# Mutations in a minibinder against a HEPN domain protein

The target is a HEPN domain protein from the Microgenomates group.

Target sequence: MTNTPPSKDIQIWLEKVKEDLLWADYNQKGGFWAQACFASQQAVEKMLKTYLIHKDHKLYRIYKLGLLLRQCAKHDKEFSRWKIAAETISKYYIDTRYPDFVSHNFSQKQAADALKRAKEIVAFTQSRLSTS

Starting binder sequence: MSKELEKIVEEIAEKLRKVNPKLAENFKKEVRRAVKIKKGNLKEVLKAFLSVVKFFGILVKIMGKPELYEEILKEAKEFVERILKEEKK

Co-folded model of the target and the binder:
């Protein structure tokens, strides 16, 4: 547990992560399962980028969660435990280069799992912000 | 779907159409779906409407139009705030 609060920039990013998780929860409960999956992906992406801003002082321009996770693992090998979860959630990123990218039928189970895993990765990553 | 909700939905759809006509059509489809799911609860309809606007706003932000994202989200929030005030007369 650290006695030093994160920088202002880190705190702003953490608030955005929290907002994405709340939005994901709203959508999951409301039957908007594609939106819940997407919001879960956004939360994890932001959280991993937040960690890397803290460690590398750099905003990575990567959206694939497996790649972001590998960057985190260079600082803390325990990030590797999330490889499969991150790759699964990464598929919920919407690639706007393809014209028919909108409207996949996602299941309630996919949305619930995505949110559960997103919360776990976020909590894990927050716990690592206090370590070197 | 109320006349006022249909009006704001069409206004936002027209802005999305300038980016990609499929975004506009999918936006309207998702709003109709949300209204159908939350039928009979105005606050839940308005919450679902905002969530759909946020979803499509993030898509246009990813497509390089962050100003459009901010614009449509602001318009939707102002609409919702106005409707909820009128309900509390």
């Amino acid at each position: 547990m650290t006695n030093t609060p994160p920088s202002k920039d880190i705190q702003i990013w953490l608030e955005k992560v929290k907002e994405d998780l709340l939005w994901a929860d709203y959508n999951q409960k409301g039957g908007f399962w594609a939106q819940a999956c997407f919001a879960s992906q956004q939360a994890v992406e932001k959280m991993l980028k937040t960690y890397l801003i803290h460690k590398d002082h750099k905003l990575y321009r990567i959206y694939k969660l497996g790649l972001l996770l590998r960057q985190c693992a260079k600082h803390d090998k325990e990030f590797s435990r999330w490889k499969i979860a991150a790759e699964t959630i990464s598929k919920y990123y919407i690639d706007t280069r393809y014209p028919d990218f909108v409207s996949h039928n996602f299941s309630q189970k996919q949305a619930a799992d995505a949110l559960k895993r997103a919360k776990e990765i976020v909590a894990f990553t927050q716990s690592r912000l206090s370590t070197s | 779907m109320s006349k006022e909700l249909e009006k704001i939905v069409e206004e936002i759809a027209e802005k999305l159409r300038k980016v990609n006509p499929k975004l506009a059509e999918n936006f309207k489809k998702e709003v109709r779906r949300a209204v159908k799911i939350k039928k009979g609860n105005l606050k839940e309809v308005l919450k679902a409407f905002l969530s759909v606007v946020k979803f499509f706003g993030i898509l246009v932000k990813i497509m390089g139009k962050p100003e459009l994202y901010e614009e449509i989200l602001k318009e939707a929030k102002e609409f919702v705030e106005r409707i909820l005030k009128e309900e509390k007369k």

All structures and binding outcomes described here are computational predictions, and none comes from an experiment.

## 1. Position 37

Mutating I to V at position 37 is predicted to impair binding. In the starting design, I37 on binder helix 2 rests against target F32, an aromatic loop residue. With valine, the complex cannot be placed reliably, perhaps because the shorter side chain covers less of that ring. The starting design remains the current lead.

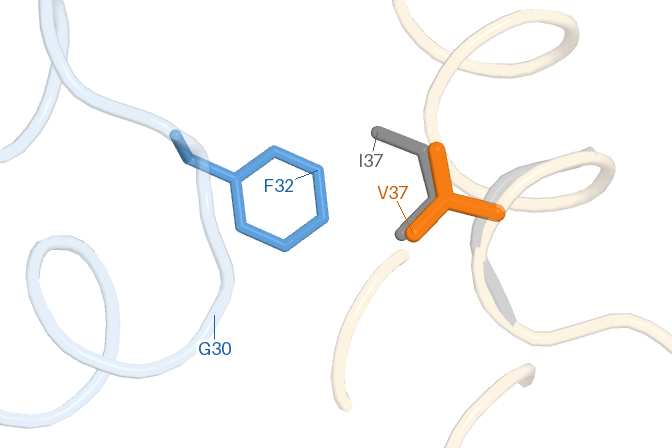
I to V at position 37, overlaid on the earlier design's pose near target G30 and F32, with the old side chain gray, the new one orange and target residues blue. The close-ups each come from a single predicted structure, whose polar contacts are dashed; the text goes by what most predictions agree on, which may be fewer bonds.

## 2. Position 48

The expected effect of A to M at position 48 is that binding gets stronger. A48, on binder helix 3, touches target F32 and makes a backbone hydrogen bond to target Y26. Methionine keeps both and also lies against Y26. Its long, flexible side chain plausibly fills space beside these rings that alanine leaves empty. This variant becomes the current lead.

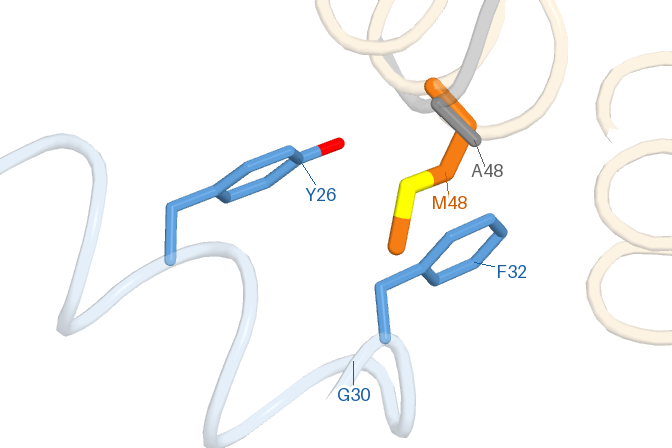
A to M at position 48, with target Y26, G30 and F32.

## 3. Position 59

Introducing L to F at position 59 lowers the binder's predicted affinity for the target. L59, on helix 3, meets target I94 and F101, whereas phenylalanine keeps I94 and exchanges F101 for P99. Elsewhere, binder E44 gains a hydrogen bond to target Y26, while binder M48 loses its own. The bulkier ring may shift how the helix sits. L59 is retained.

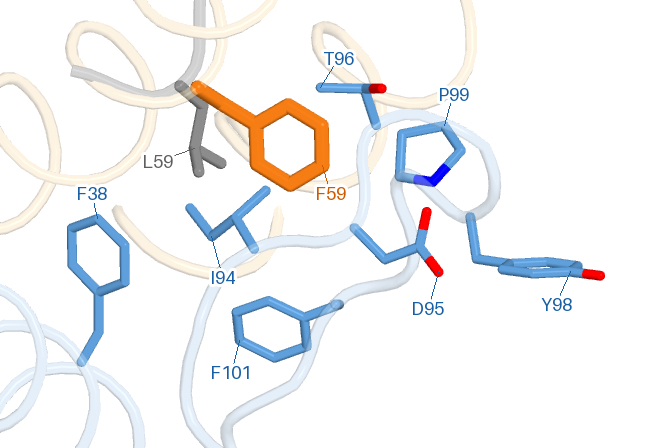
L to F at position 59, with target residues including I94, P99 and F101.

## 4. Position 23

Changing L to I at position 23 is predicted to weaken binding. L23, on binder helix 2, touches target F101, but isoleucine makes no lasting contact with the target. Target Y26 also loses its hydrogen bond to the binder's M48 backbone and its contact with binder S51. Branching closer to the backbone may disturb the fit beyond this one site. The current lead is unchanged.

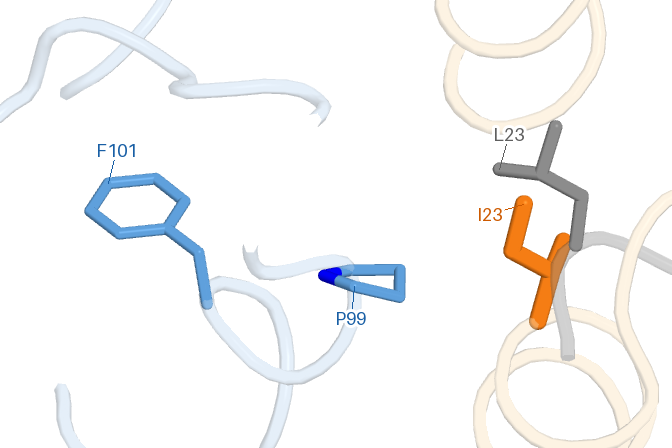
L to I at position 23, with target P99 and F101.

## 5. Positions 25 and 58

The expected effect of E to K at position 25 with I to F at position 58 is that binding gets much weaker. Binder E25, on helix 2, has no regular target partner, while I58, on helix 3, sits against target W23 and F38. The variant has no dependable binding arrangement. Crowding by the new ring is plausible, but the charge reversal may also contribute. Neither mutation is kept.

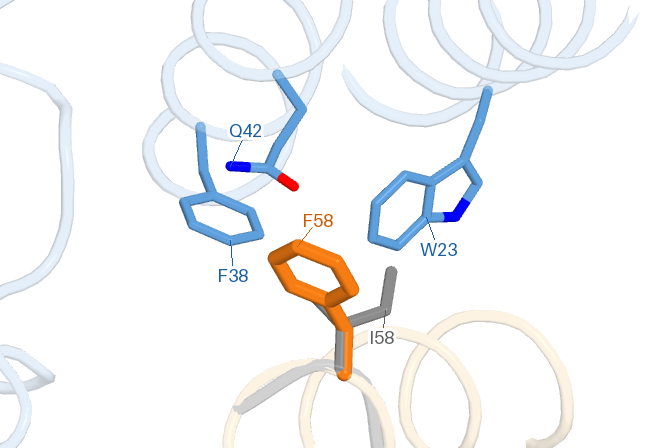
I to F at position 58, overlaid on the earlier design's pose, with target W23, F38 and Q42.

## 6. Positions 26 and 37

Introducing N to G at position 26 and I to F at position 37 lowers the predicted affinity. These residues of binder helix 2 touch target V102 and F32, respectively, and the variant's placement is uncertain. Glycine removes a side chain and tends to destabilize helices, while phenylalanine adds bulk beside the target's loop. Either could be responsible, and both are dropped.

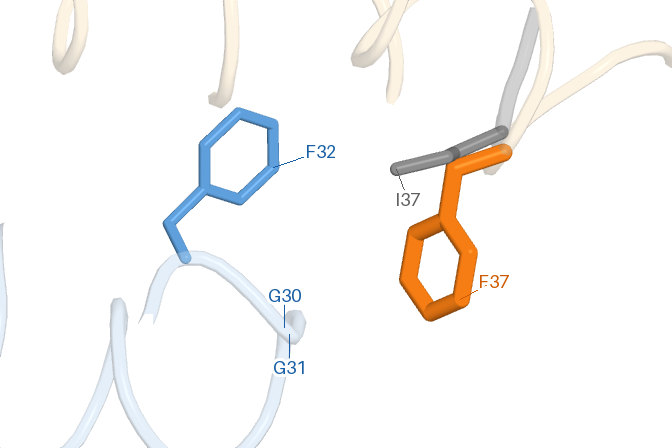
I to F at position 37, with target G30, G31 and F32.

## 7. Positions 22 and 55

Combining K to G at position 22 with F to M at position 55 is predicted to impair binding severely. Binder K22, on helix 2, only grazes target P99, but F55, on helix 3, nestles among target W23, Q35, F38 and I94. No reliable complex emerges. Losing a flat ring from this largely hydrophobic site is a likely cause, although glycine may also loosen helix 2. The current lead stands.

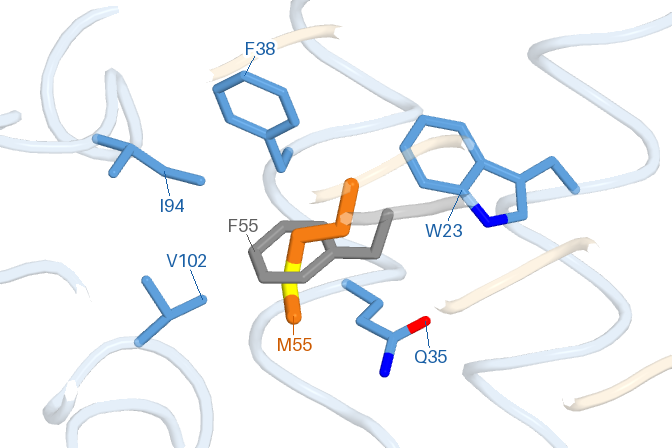
F to M at position 55, with target W23, Q35, F38, I94 and V102.

## 8. Positions 37 and 58

The predicted effect of I to K at position 37 with I to L at position 58 is that binding gets stronger. Binder K37 still touches target F32, and L58 still meets target W23 and F38, so the contacts alone do not explain the gain. Lysine offers a hydrocarbon stem with a water-compatible tip, and leucine suits helices better than isoleucine, but their contributions cannot be separated. Both join M48 in the current lead.

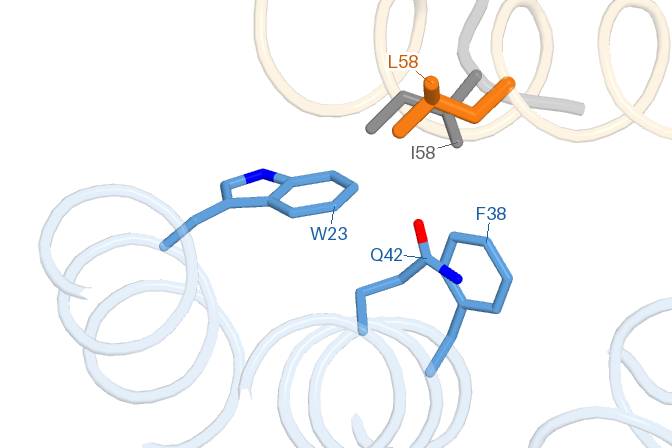
I to L at position 58, with target W23, F38 and Q42.

## 9. Positions 30 and 58

Introducing E to L at position 30 and L to K at position 58 sharply lowers the predicted affinity. Binder E30, on helix 2, lies against target F32 and hydrogen bonds to target Q35, a bond that leucine's side chain cannot make. Lysine at 58 brings a charge to the hydrophobic surface of target W23 and F38. Either change could explain why the variant finds no convincing position on the target, and neither is kept.

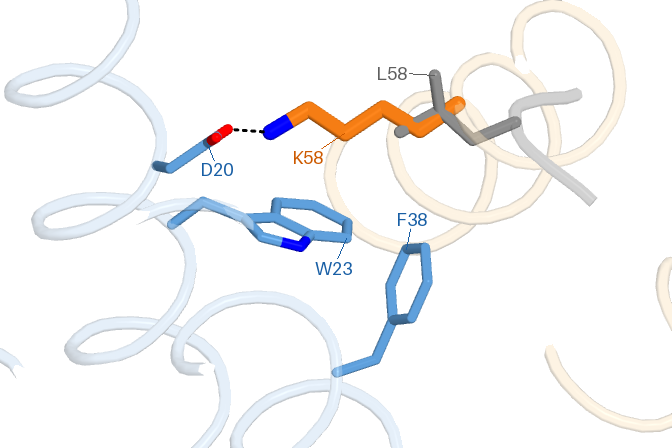
L to K at position 58, with target D20, W23 and F38.

## 10. Positions 30 and 37

Pairing E to I at position 30 with K to F at position 37 is expected to weaken binding greatly. Both original binder residues touch target F32, and E30 also bonds to target Q35. The variant cannot be positioned with confidence. This edge of the interface may need polar tips as well as hydrocarbon contact, though the pair does not show which substitution matters more. E30 and K37 stay.

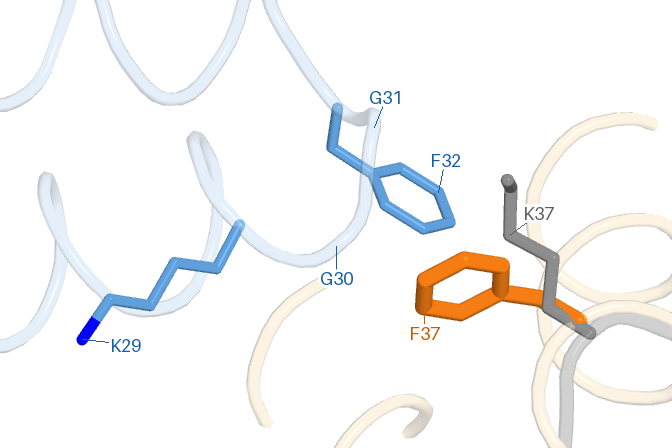
K to F at position 37, overlaid on the earlier design's pose, with target K29, G30, G31 and F32.

## 11. Positions 22 and 58

The computed effect of K to L at position 22 with L to M at position 58 is that binding gets much weaker. In the current lead, binder K22 reaches target P99 and D100, whereas leucine touches only P99. Methionine at 58 keeps target F38 but loses W23. Removing a positive charge near an aspartate and uncovering part of the tryptophan could both be costly. The pair is discarded.

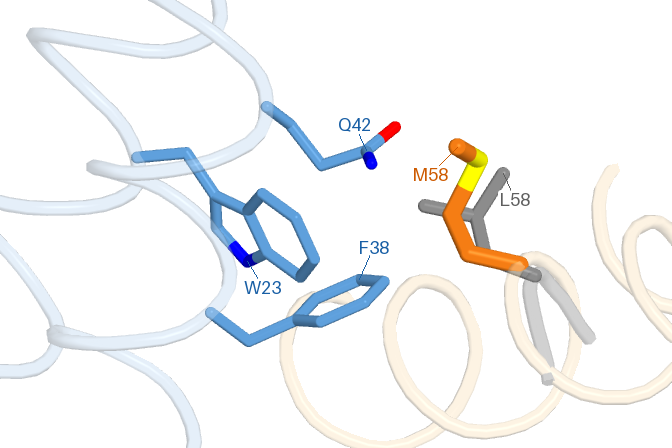
L to M at position 58, with target W23, F38 and Q42.

## 12. Positions 54 and 55

Introducing K to M at position 54 and F to H at position 55 greatly reduces the predicted affinity. On binder helix 3, K54 lies along target W23, and F55 now contacts target W23, Q35, F38 and F101. The variant yields no trustworthy complex. Histidine is smaller and more polar than phenylalanine and may suit this site poorly, though the loss of lysine's charge could also matter. The current lead is unchanged.

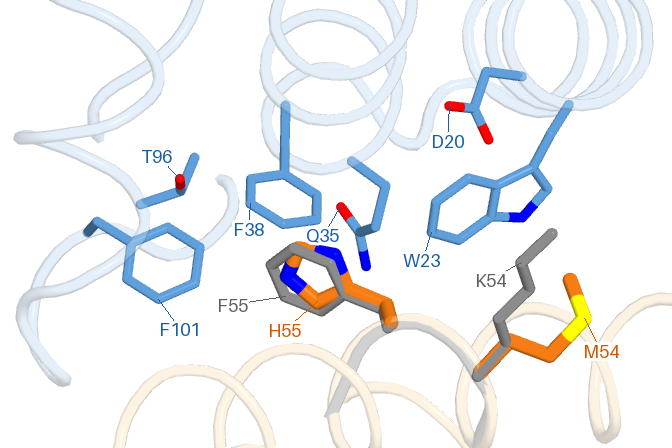
F to H at position 55 and K to M at position 54, overlaid on the earlier design's pose, with target residues including W23, Q35 and F38.

## 13. Position 55

Mutating F to Y at position 55 is predicted to impair binding severely. Tyrosine adds only a hydroxyl to the ring that sits among target W23, Q35, F38 and F101, yet the binder no longer has a well-defined placement. The site may lack room for that group, or a partner to compensate for burying it. F55 is retained.

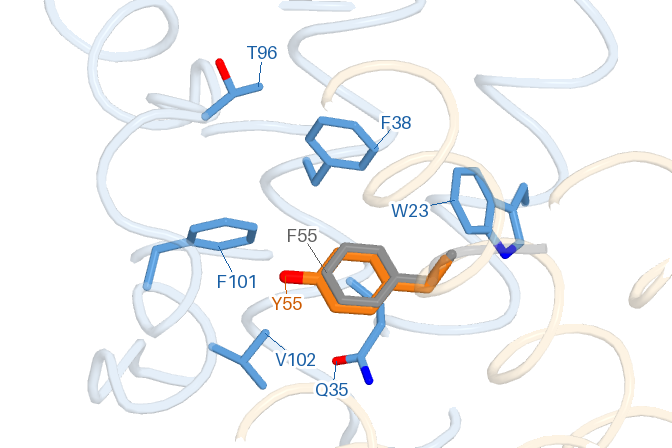
F to Y at position 55, with target residues including W23, Q35, F38 and F101.

## 14. Positions 33 and 54

The expected effect of R to H at position 33 with K to H at position 54 is that binding gets far weaker. Binder R33, on helix 2, hydrogen bonds to the backbone of target G31 and leans on target F32, while K54 flanks target W23. The variant's position is unresolved. Histidine is shorter and mostly uncharged, so it may fail to reproduce either interaction. Neither mutation is carried forward.

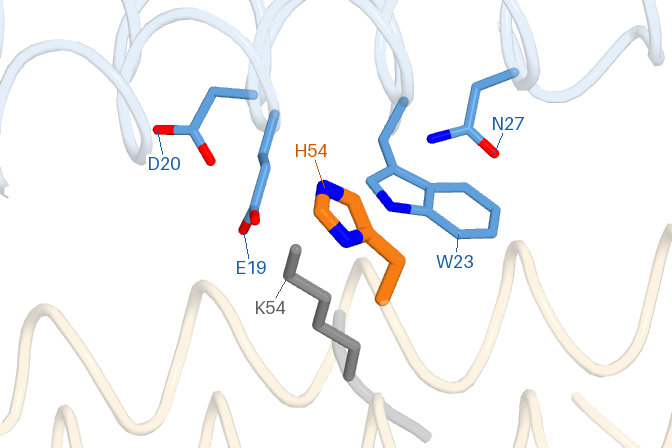
K to H at position 54, with target E19, D20, W23 and N27.

## 15. Positions 52 and 55

Introducing V to T at position 52 and F to Y at position 55 sharply lowers the predicted affinity. Binder V52, on helix 3, only brushes target F32, while F55 occupies the site beside target W23 and F38. Again no reliable complex forms. Tyrosine alone has a similar effect in trial 13, so this result says little about threonine. The current lead stands.

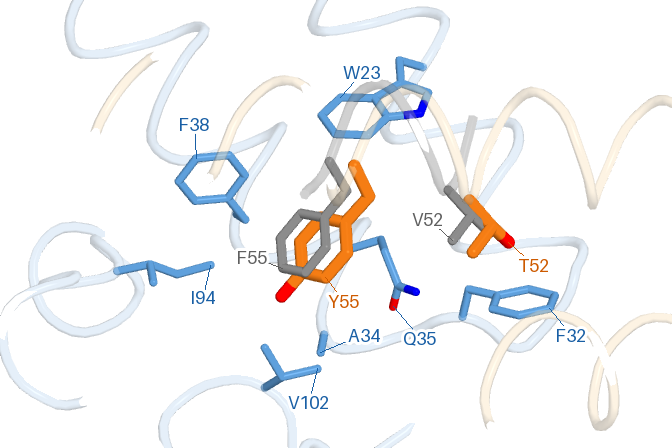
F to Y at position 55 and V to T at position 52, with target residues including W23, F32, Q35 and F38.

## 16. Positions 38 and 52

Combining K to F at position 38 with V to Q at position 52 is predicted to improve binding. Position 38, on binder helix 2, has no persistent target contact before or after. Where valine scarcely reaches target F32, glutamine lies against it and hydrogen bonds to target Q35. Binder K37 and E44 also gain hydrogen bonds, to the target's G30 backbone and Y26, respectively. Glutamine's reach and amide tip offer the more direct explanation, but its effect is not isolated. Both mutations enter the current lead.

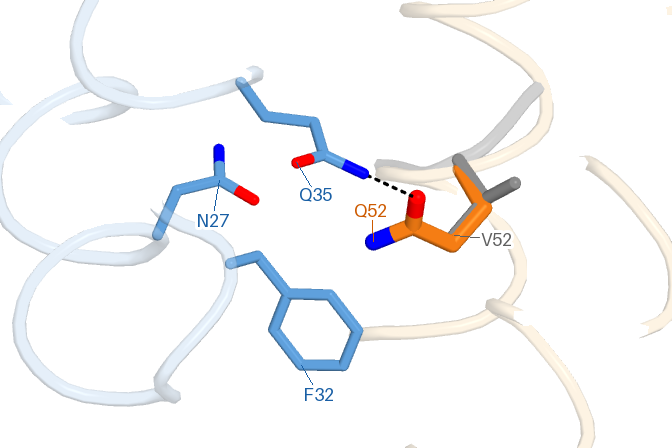
V to Q at position 52, with target N27, F32 and Q35.

## 17. Position 45

The predicted effect of V to I at position 45 is that binding gets neither stronger nor weaker. Neither side chain, on binder helix 3, makes sustained contact with the target, which may explain the tolerance. Binder I62 picks up a contact with target Y93 without evident benefit. V45 is retained.

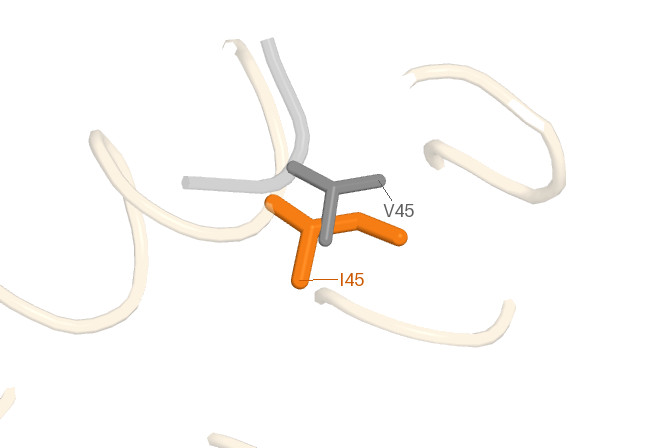
V to I at position 45, with no target residue close enough to be drawn.

## 18. Positions 23 and 47

Introducing L to I at position 23 and K to Q at position 47 greatly lowers the predicted affinity. Either residue at binder position 23 only skims target P99. On helix 3, glutamine at 47 keeps lysine's contact with target Y26 and adds a hydrogen bond to it, so the contacts do not explain the decline. Isoleucine at 23 is unfavorable alone in trial 4 and may contribute here. Neither mutation is kept.

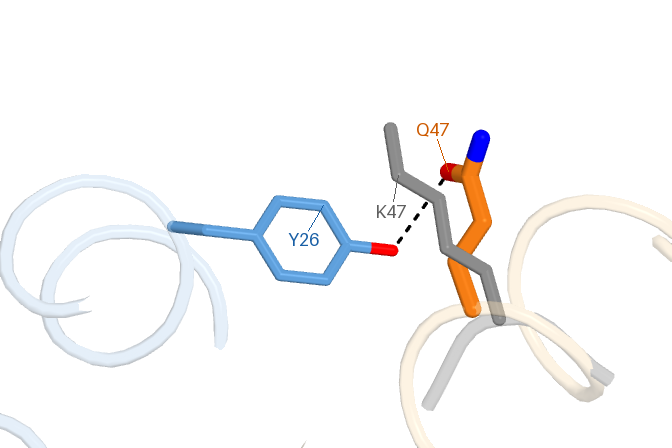
K to Q at position 47, with target Y26.

## 19. Positions 30 and 44

Pairing E to N at position 30 with E to Y at position 44 is expected to impair binding severely. Asparagine at 30 still touches target F32 but loses the hydrogen bond to target Q35. Tyrosine at 44, on helix 3, gives up the bond to target Y26 and only grazes Y26 and K29.

Binder M48 also loses its hydrogen bond to Y26, S51 its contact with Y26, and L58 its contact with target F38. New contacts from binder K22 to target V102 and from binder F38 to target G30 apparently do not compensate. The losses suggest a shifted interface, and the current lead is unchanged.

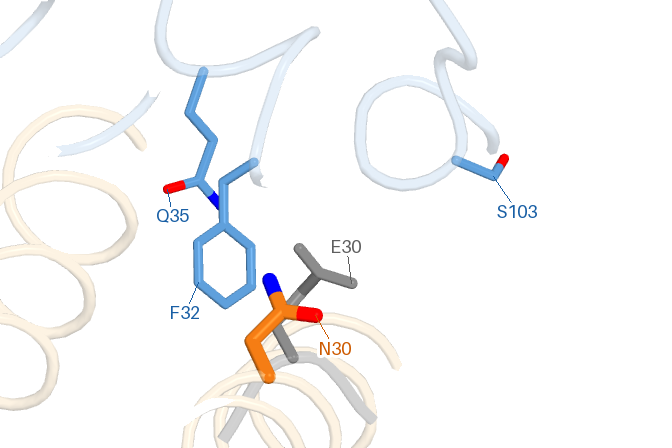
E to N at position 30, with target F32, Q35 and S103.

## The final design and what the target favors

The best design is the lead from trial 16, which is predicted to bind far better than the start, with a confidently modelled interface. It carries I to K at position 37, K to F at position 38, A to M at position 48, V to Q at position 52 and I to L at position 58.

Final binder sequence: MSKELEKIVEEIAEKLRKVNPKLAENFKKEVRRAVKKFKGNLKEVLKMFLSQVKFFGLLVKIMGKPELYEEILKEAKEFVERILKEEKK

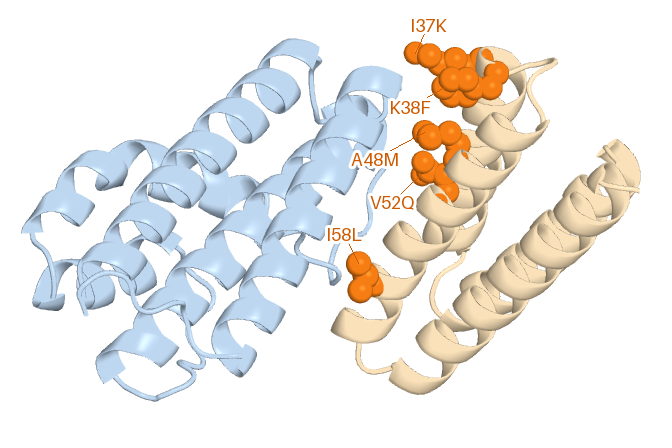
The whole final complex, with the target pale blue, the binder pale orange and side chains that differ from the start as orange spheres.

The predictions favor a closely fitted hydrophobic center on binder helix 3. Phenylalanine at 55 and leucine at 58 cover target W23 and F38, leucine at 59 meets target I94, and I62 and M63 reach target T96. Methionine at 48, against target Y26 and F32, is the only mutation that is tested alone and predicted to help.

Around this center, the predictions favor polar side chains, mostly long ones. Binder E30 and Q52 both touch target F32 and hydrogen bond to target Q35, while R33 and K37 bond to the target backbone at G31 and G30. Binder E44 bonds to target Y26, S51 bonds to target W23 and N27, K54 lies along W23, and K22 forms a salt bridge with target D100. Support for these residues comes from modelled contacts and paired mutations, so their individual importance is less certain.

The clearest substitutions to avoid are tyrosine at 55, phenylalanine at 59, isoleucine at 23 and, in the starting design, valine at 37. With less certainty, the predictions also argue against any other tested replacement of F55, against bulk, charge or methionine at 58, and against giving up the hydrogen bonds of E30, R33 and E44.